User: The target is an N-acetyltransferase from a Chloroflexota bacterium.

Target sequence: MLPIEYPFVSSSELHLGANDSITRDESFFHQGDPIMAYELETRRALLRNITLDDAQEYYDQIWSQPDVMRYLPGGAPRVREQTETYINYFSNHWATHGFGLWGVVIKETSKFVGHCGIQIIQETQEIEVAYAFGKDYWGQGLGSETAHASLRFGFEELGLERIIAIAVPENMASRRIMEKNGMKYQGEKRMVGFDLSYYVLMRHEFVPNNEPYLLRKL

Starting nanobody, numbered sequentially: DVQLQESGGGSVQAGGSLTLSCTASGLIRAVVGYGWYRQAPGKERELIATIFSNGATIYKDSVQGRFIITRDNTGDNTKSTVTLQMNRLKPEDTAVYYCNTLGSVGLLFTWGQGTRVTVSS

Modelled complex:
């Protein structure tokens, strides 16, 4: 497996307003400890932890859907039981690093519609902004809204210097979200076994917008 | 891009032990975790143990304390071996056992044929 090098969240930084857990293995020994350190509200969405209670809807919206999955690297539908493995992985990422992917819930309807957030790419140790939504929620600005909030969290709360994004080249919608958020195309890059469009945003280039942004530390 | 082969199944009396093995080859540097699943007769396939690339493990309550998932730390980036040590086996552990992977960007890997474990009382 790829080493974890960048960015590395220290326990001291987590304690001062970022996540606090880099020096501990908390996945097993801290029963009842919080798995997720933050929630985030945008205009339309609550970004909250993904739990096993979400598994069926997450599967139905994302992992079972050929139209959604074709735009992810290696894109084919998954089987239901793999969804729980992904949920456990995302929960472990939060516990280990103090950041990760959130589930996206539409506030008006309380519907779980996908995920958005920032996470470590194991192969390269770069931090990516990542998002996926059920097909019924495409074309409504939700991706741009939640991705922007996720970038703001990474730069402002976590103090990250650099966030990347990747997409299969034909995923024009995802690439437009990246561009709308000021991410700069850096060419095609071979990552995770695929040739992917590669985008970068540096902290000094990030310009927060005036949209609603309510971050809660848990 | 990742090929998986399970082995190590067999018949054992209750209270006994078995070690299952899963060999992964191909693009394994994109894999962020491995899981063991099982499917008992007439039941759905269930995830019972996970090991992540950082070494963290998660177990279903029904196997916690009896099963141990581990991964080979040889440094060979072309192959990886994941094992499931099953101790204090019970008749209800009778199932076909499967391994599978989790890619960092959701890579799908086909299920293999699995390896059958039969625990007699």

All structures and binding effects here come from prediction, not measurement.

What does F52Y+S53D+S104H do to the binder? In CDR2, F52 lies against target N88, Y89 and N92, and S53 grazes Q122. CDR3's S104 brushes target Q119 and V192.

Reply: Predicted binding is about the same, so the starting design remains the running best. Y52 hydrogen-bonds to the backbone of target T85 and Y89, D53 meets Q122, and H104 contacts I121 and V192 while hydrogen-bonding to E128. The pose shifts, and burying polar groups may cost what the new bonds repay.

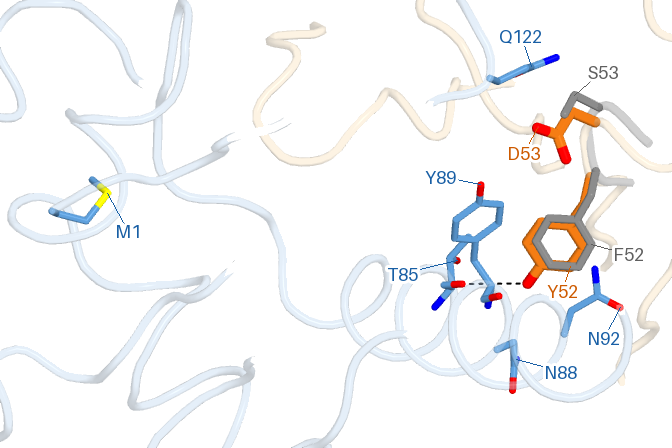
F52Y and S53D near target T85, Y89 and Q122, with old side chains gray, new ones orange and target residues blue. Here and below, any dashes link polar atoms that lie close in one sampled model; a bond that most other predictions lack is treated as absent in the text.

User: And A30W+F52Q+G106M? CDR1's A30 touches target V192, F52 sits on the N88–N92 helix, and CDR3's G106 skims P73 and R78.

Reply: This variant is far less likely to bind, by the model, and has no reliable pose. Tryptophan may crowd the site, or glutamine may poorly replace the ring.

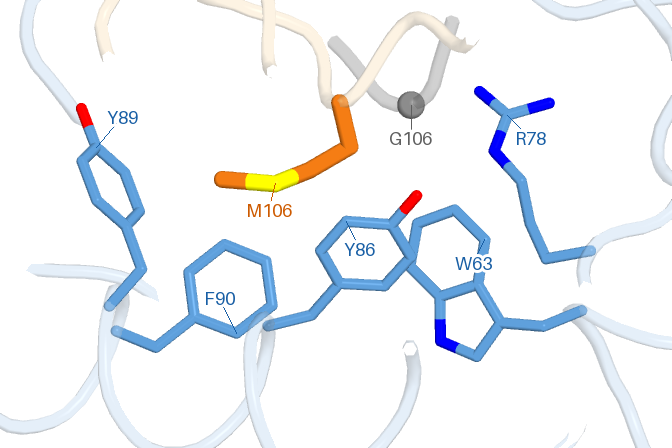
G106M with target W63, R78 and Y86.

User: What about R29S+A56N+G106F? CDR1's R29 forms a salt bridge with target E123, CDR2's A56 barely reaches N92, and G106 skims P73 and R78.

Reply: It comes out ahead in the prediction and becomes the running best. S29 gives up the salt bridge, but in a shifted pose N56 takes over from binder N54 in hydrogen-bonding to target N92. F106 nestles against target P73, I166 and V192. Covering that nonpolar patch plausibly helps, though no substitution is isolated.

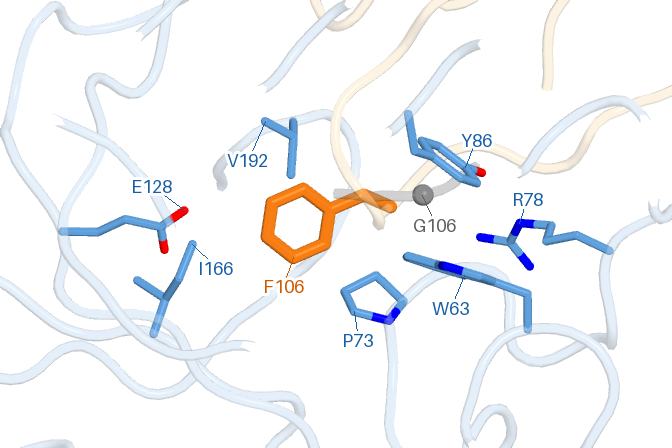
G106F with target P73, I166 and V192.

User: How does V31N+N56L fare? CDR1's V31 grazes target Q122, and N56 hydrogen-bonds to N92.

Reply: Predicted binding is much weaker, with no dependable placement. Leucine cannot make that hydrogen bond, and asparagine at 31 might unsettle CDR1.

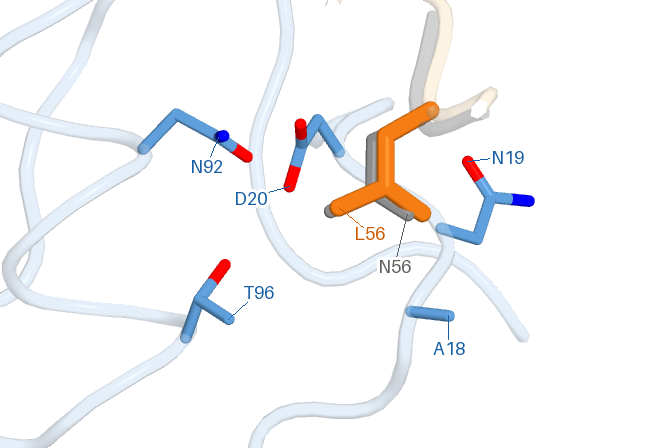
N56L overlaid on the earlier pose, near target N92 and T96.

User: And F52Y+F109W? F52 contacts target N88, Y89 and N92, while CDR3's F109 rests on Q82.

Reply: The variant falls far behind in the prediction, its pose uncertain. Y52 was tolerated earlier in different company, which casts some suspicion on tryptophan's bulk.

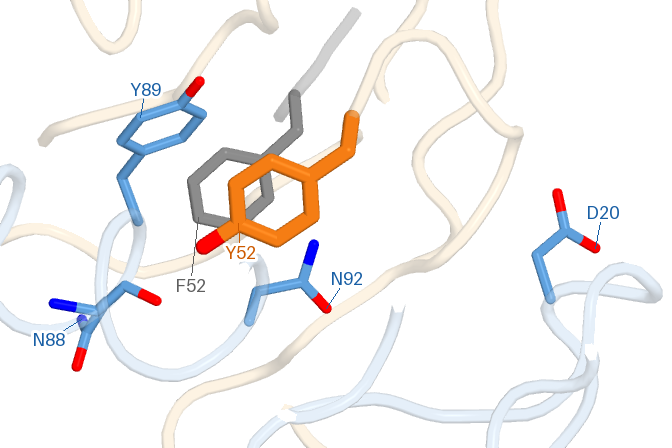
F52Y with target N88, Y89 and N92.

User: What happens with V31T+I58K+F109M? V31 brushes target Q122, CDR2's I58 touches target F29 and N88, and F109 meets Q82.

Reply: By the model, binding is far less likely, and no convincing pose emerges. Lysine puts a charge into a partly nonpolar contact and methionine removes a ring; either could hurt, as could the more polar position 31.

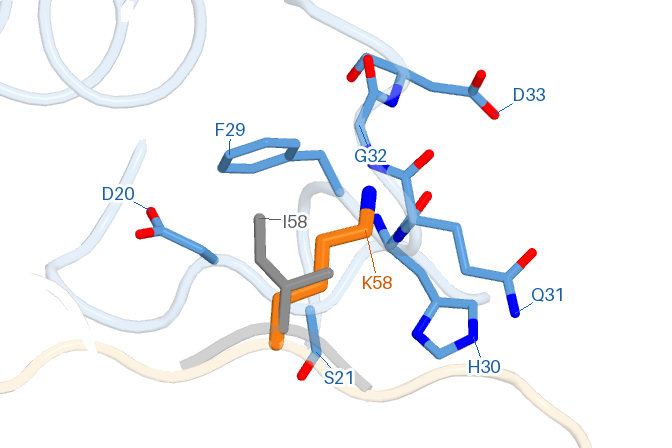
I58K overlaid on the earlier pose, near target F29 and H30.

User: What of F52Y+T57R+L108Q? F52 lies on the target's N88–N92 helix, CDR2's T57 has no consistent partner, and CDR3's L108 touches target A76 and R78.

Reply: Predicted binding is weaker. Y52 hydrogen-bonds to the backbone of target N88 and Y89, Q108 to that of G74, and R57 reaches E26 and F28. However, the pose moves and binder L27 and A30 leave target V192, so lost nonpolar contact may outweigh the new bonds.

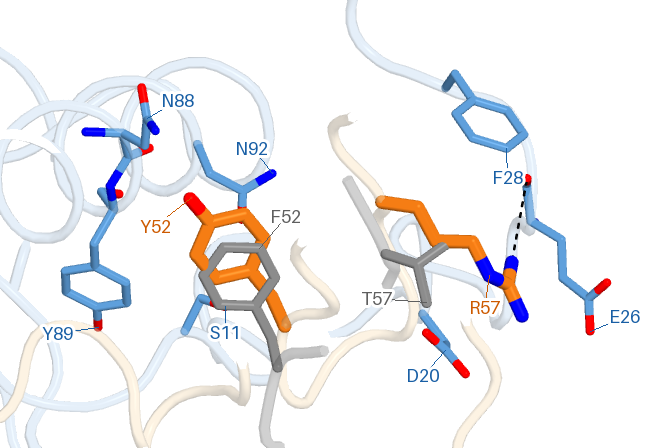
F52Y and T57R with target E26, F28, N88 and Y89.

User: And S53H+I58L+L107E? S53 grazes target Q122, I58 contacts target F29 and N88, and CDR3's L107 makes a backbone hydrogen bond to R78.

Reply: This one comes out behind in the prediction. The binder shifts and H53 hydrogen-bonds to target Q122, but L58 keeps only N88, and E107 loses R78 and scarcely reaches F194. Glutamate probably suits these nonpolar surroundings poorly.

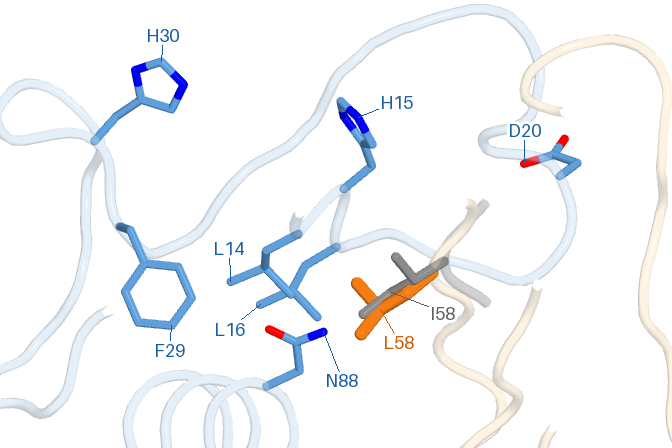
I58L with target F29 and N88.

User: How about F52T+Y59D+F106S? F52 sits on the target's N88–N92 helix, CDR2's Y59 brushes target H30, and F106 covers P73, I166 and V192.

Reply: Predicted binding is far weaker, without a trustworthy pose. Three aromatic rings give way to small polar groups, probably stripping away much of the buried surface.

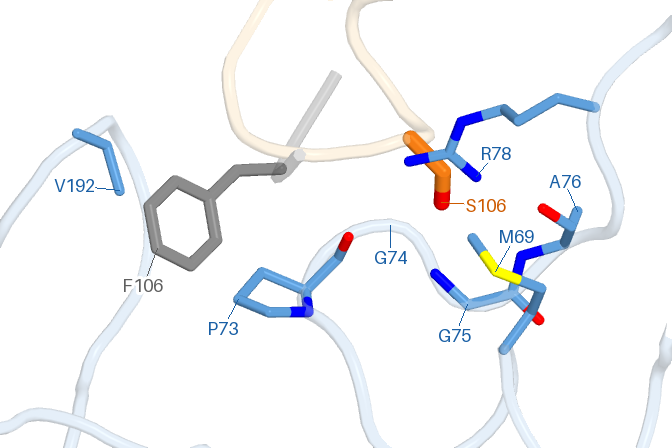
F106S overlaid on the earlier pose, near target P73 and V192.

User: What does G33L+G103A do? CDR1's G33 has no consistent contact, and CDR3's G103 barely meets target Y86.

Reply: The variant is much more likely to bind, by the model, and becomes the running best. L33 settles against target T85 and Y89, apparently filling space that glycine left empty. In the shifted pose, framework Y37 hydrogen-bonds to target T85 and the E81 backbone. A103 has no steady partner but might stiffen CDR3; the two effects cannot be separated.

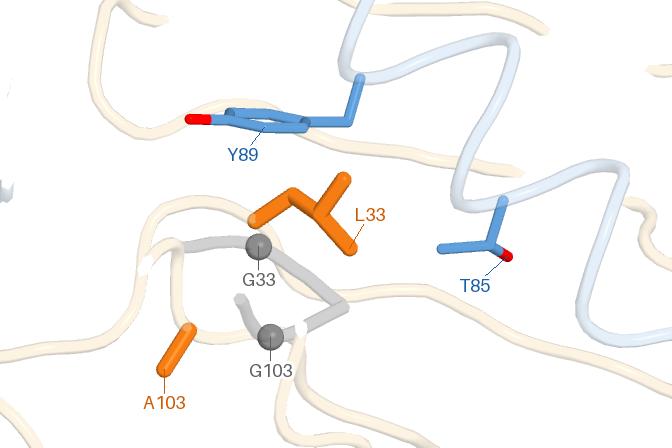
G33L and G103A with target T85 and Y89.

User: And S29K+V105T+F109Y? S29 skims target Q122 and E123, CDR3's V105 contacts I121 and V192, and F109 now lies on Q82, T85 and Y86.

Reply: It ends up far behind in the prediction. K29 touches target E123, but as the pose moves T105 loses I121, and Y109 trades T85 and Y86 for R78. Both added hydroxyls may disturb nonpolar packing.

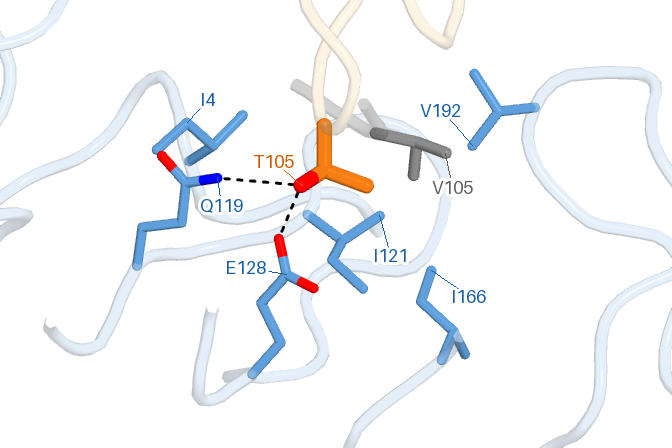
V105T with target I121 and V192.

User: What about S53L+N54D? S53 grazes target Q122, and CDR2's N54 hydrogen-bonds to T96.

Reply: Predicted binding is essentially unchanged, and the running best stays. L53 rests on target Q122, while D54 loses the T96 bond and framework W111 loses its bond to target Q82. Gains and losses may cancel.

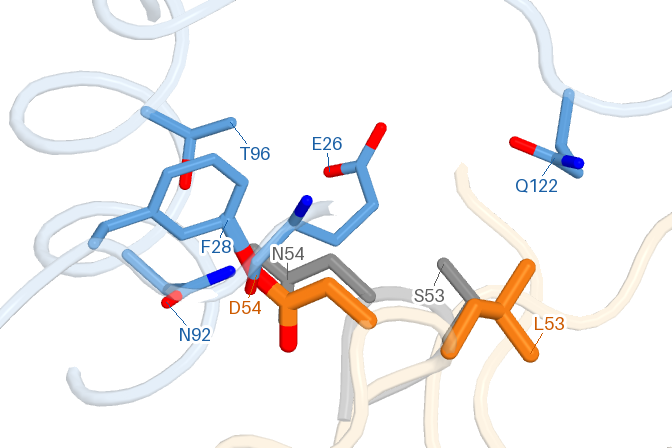
S53L and N54D with target N92, T96 and Q122.

User: How does L33I+T50V fare? L33 lies against target T85 and Y89, and CDR2's T50 brushes N88.

Reply: Binding is much less likely, by the model. I33 keeps both partners and V50 has none, while the pose shifts and binder W111 loses its bond to target Q82. The contacts hardly explain so large a drop; isoleucine's different branching might fit less well.

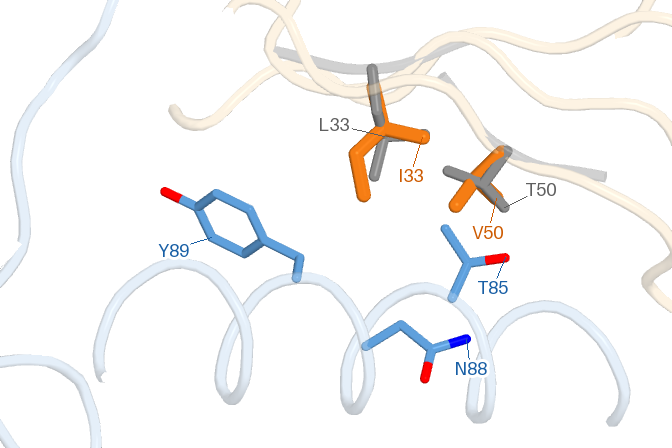
L33I and T50V with target T85, N88 and Y89.

User: And S104I+L108I+F109R? S104 hydrogen-bonds through its backbone to target Q119, and also bonds to the backbone of I120 and Q122. L108 touches target V192, and F109 covers Q82, T85 and Y86.

Reply: Predicted binding is much weaker, and the pose is unreliable. Isoleucine lacks serine's hydroxyl and arginine replaces a packed ring with a charge, so CDR3 may lose two anchors.

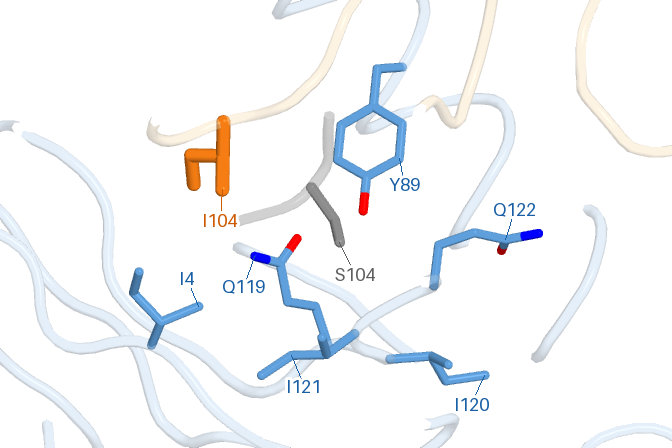
S104I overlaid on the earlier pose, near target Q119, I120 and Q122.

User: What of S29R+A103G+F109D? S29 skims target Q122 and E123, A103 has no steady partner, and F109 covers Q82, T85 and Y86.

Reply: The variant comes out behind in the prediction. R29 regains no salt bridge, and G103 still lacks a partner. D109 forms a salt bridge with target R78 and a hydrogen bond to Q82, but leaves T85 and Y86 as the pose shifts. Those polar links seem not to replace the ring, though a looser CDR3 could also contribute.

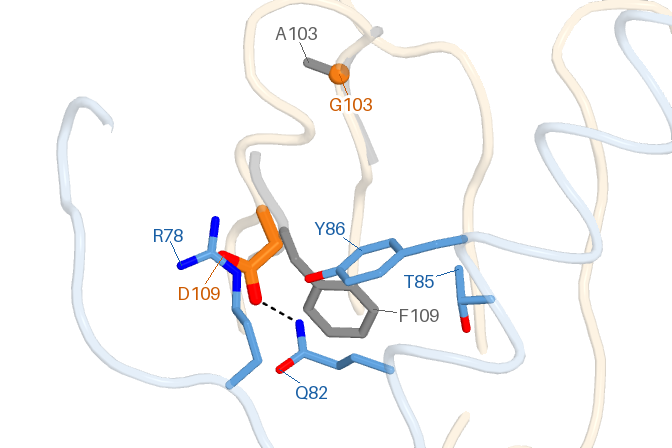
F109D and A103G with target R78, Q82, T85 and Y86.

User: Which design is best overall, and what does this target want?

Reply: The best carries R29S+G33L+A56N+G103A+G106F, with a confidently modelled interface and far stronger predicted binding than the start.

Final sequence: DVQLQESGGGSVQAGGSLTLSCTASGLISAVVLYGWYRQAPGKERELIATIFSNGNTIYKDSVQGRFIITRDNTGDNTKSTVTLQMNRLKPEDTAVYYCNTLASVFLLFTWGQGTRVTVSS

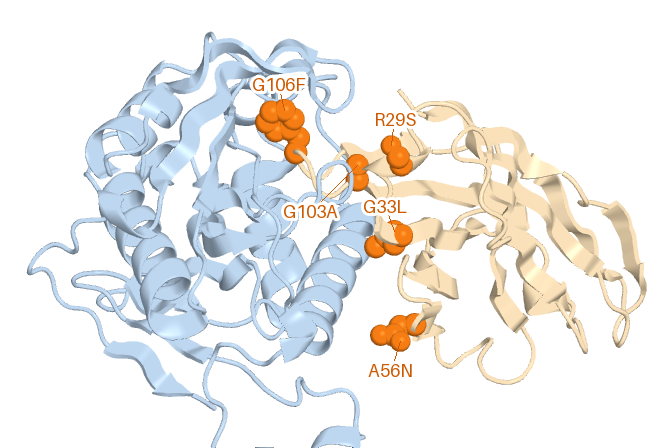
The final complex, target pale blue and binder pale orange, with side chains that differ from the start as orange spheres.

The predictions favor nonpolar cover along the target's Q82–N92 helix, from binder L33, F52, I58, L102 and F109, with L107 against target W63, Y86, Y89 and F90. They also favor nonpolar side chains on the neighboring patch: binder F106 on target L72, P73, A167 and L196, V105 on I121 and V192, and L108 on V192.

The main polar links use uncharged side chains: binder S104 to target Q119, I120 and Q122, Y37 to T85, W111 to Q82, and N56 to N92. Binder positions 53 and 54 look tolerant, and the salt bridge from 29 seems dispensable.

The predictions discourage charges at binder 58, 107 and 109, small polar residues at 52 and 106, polar ones at 31, and even the conservative L33I+T50V. Every variant replacing F109 fares worse. Since substitutions always come in groups, these preferences remain inferences.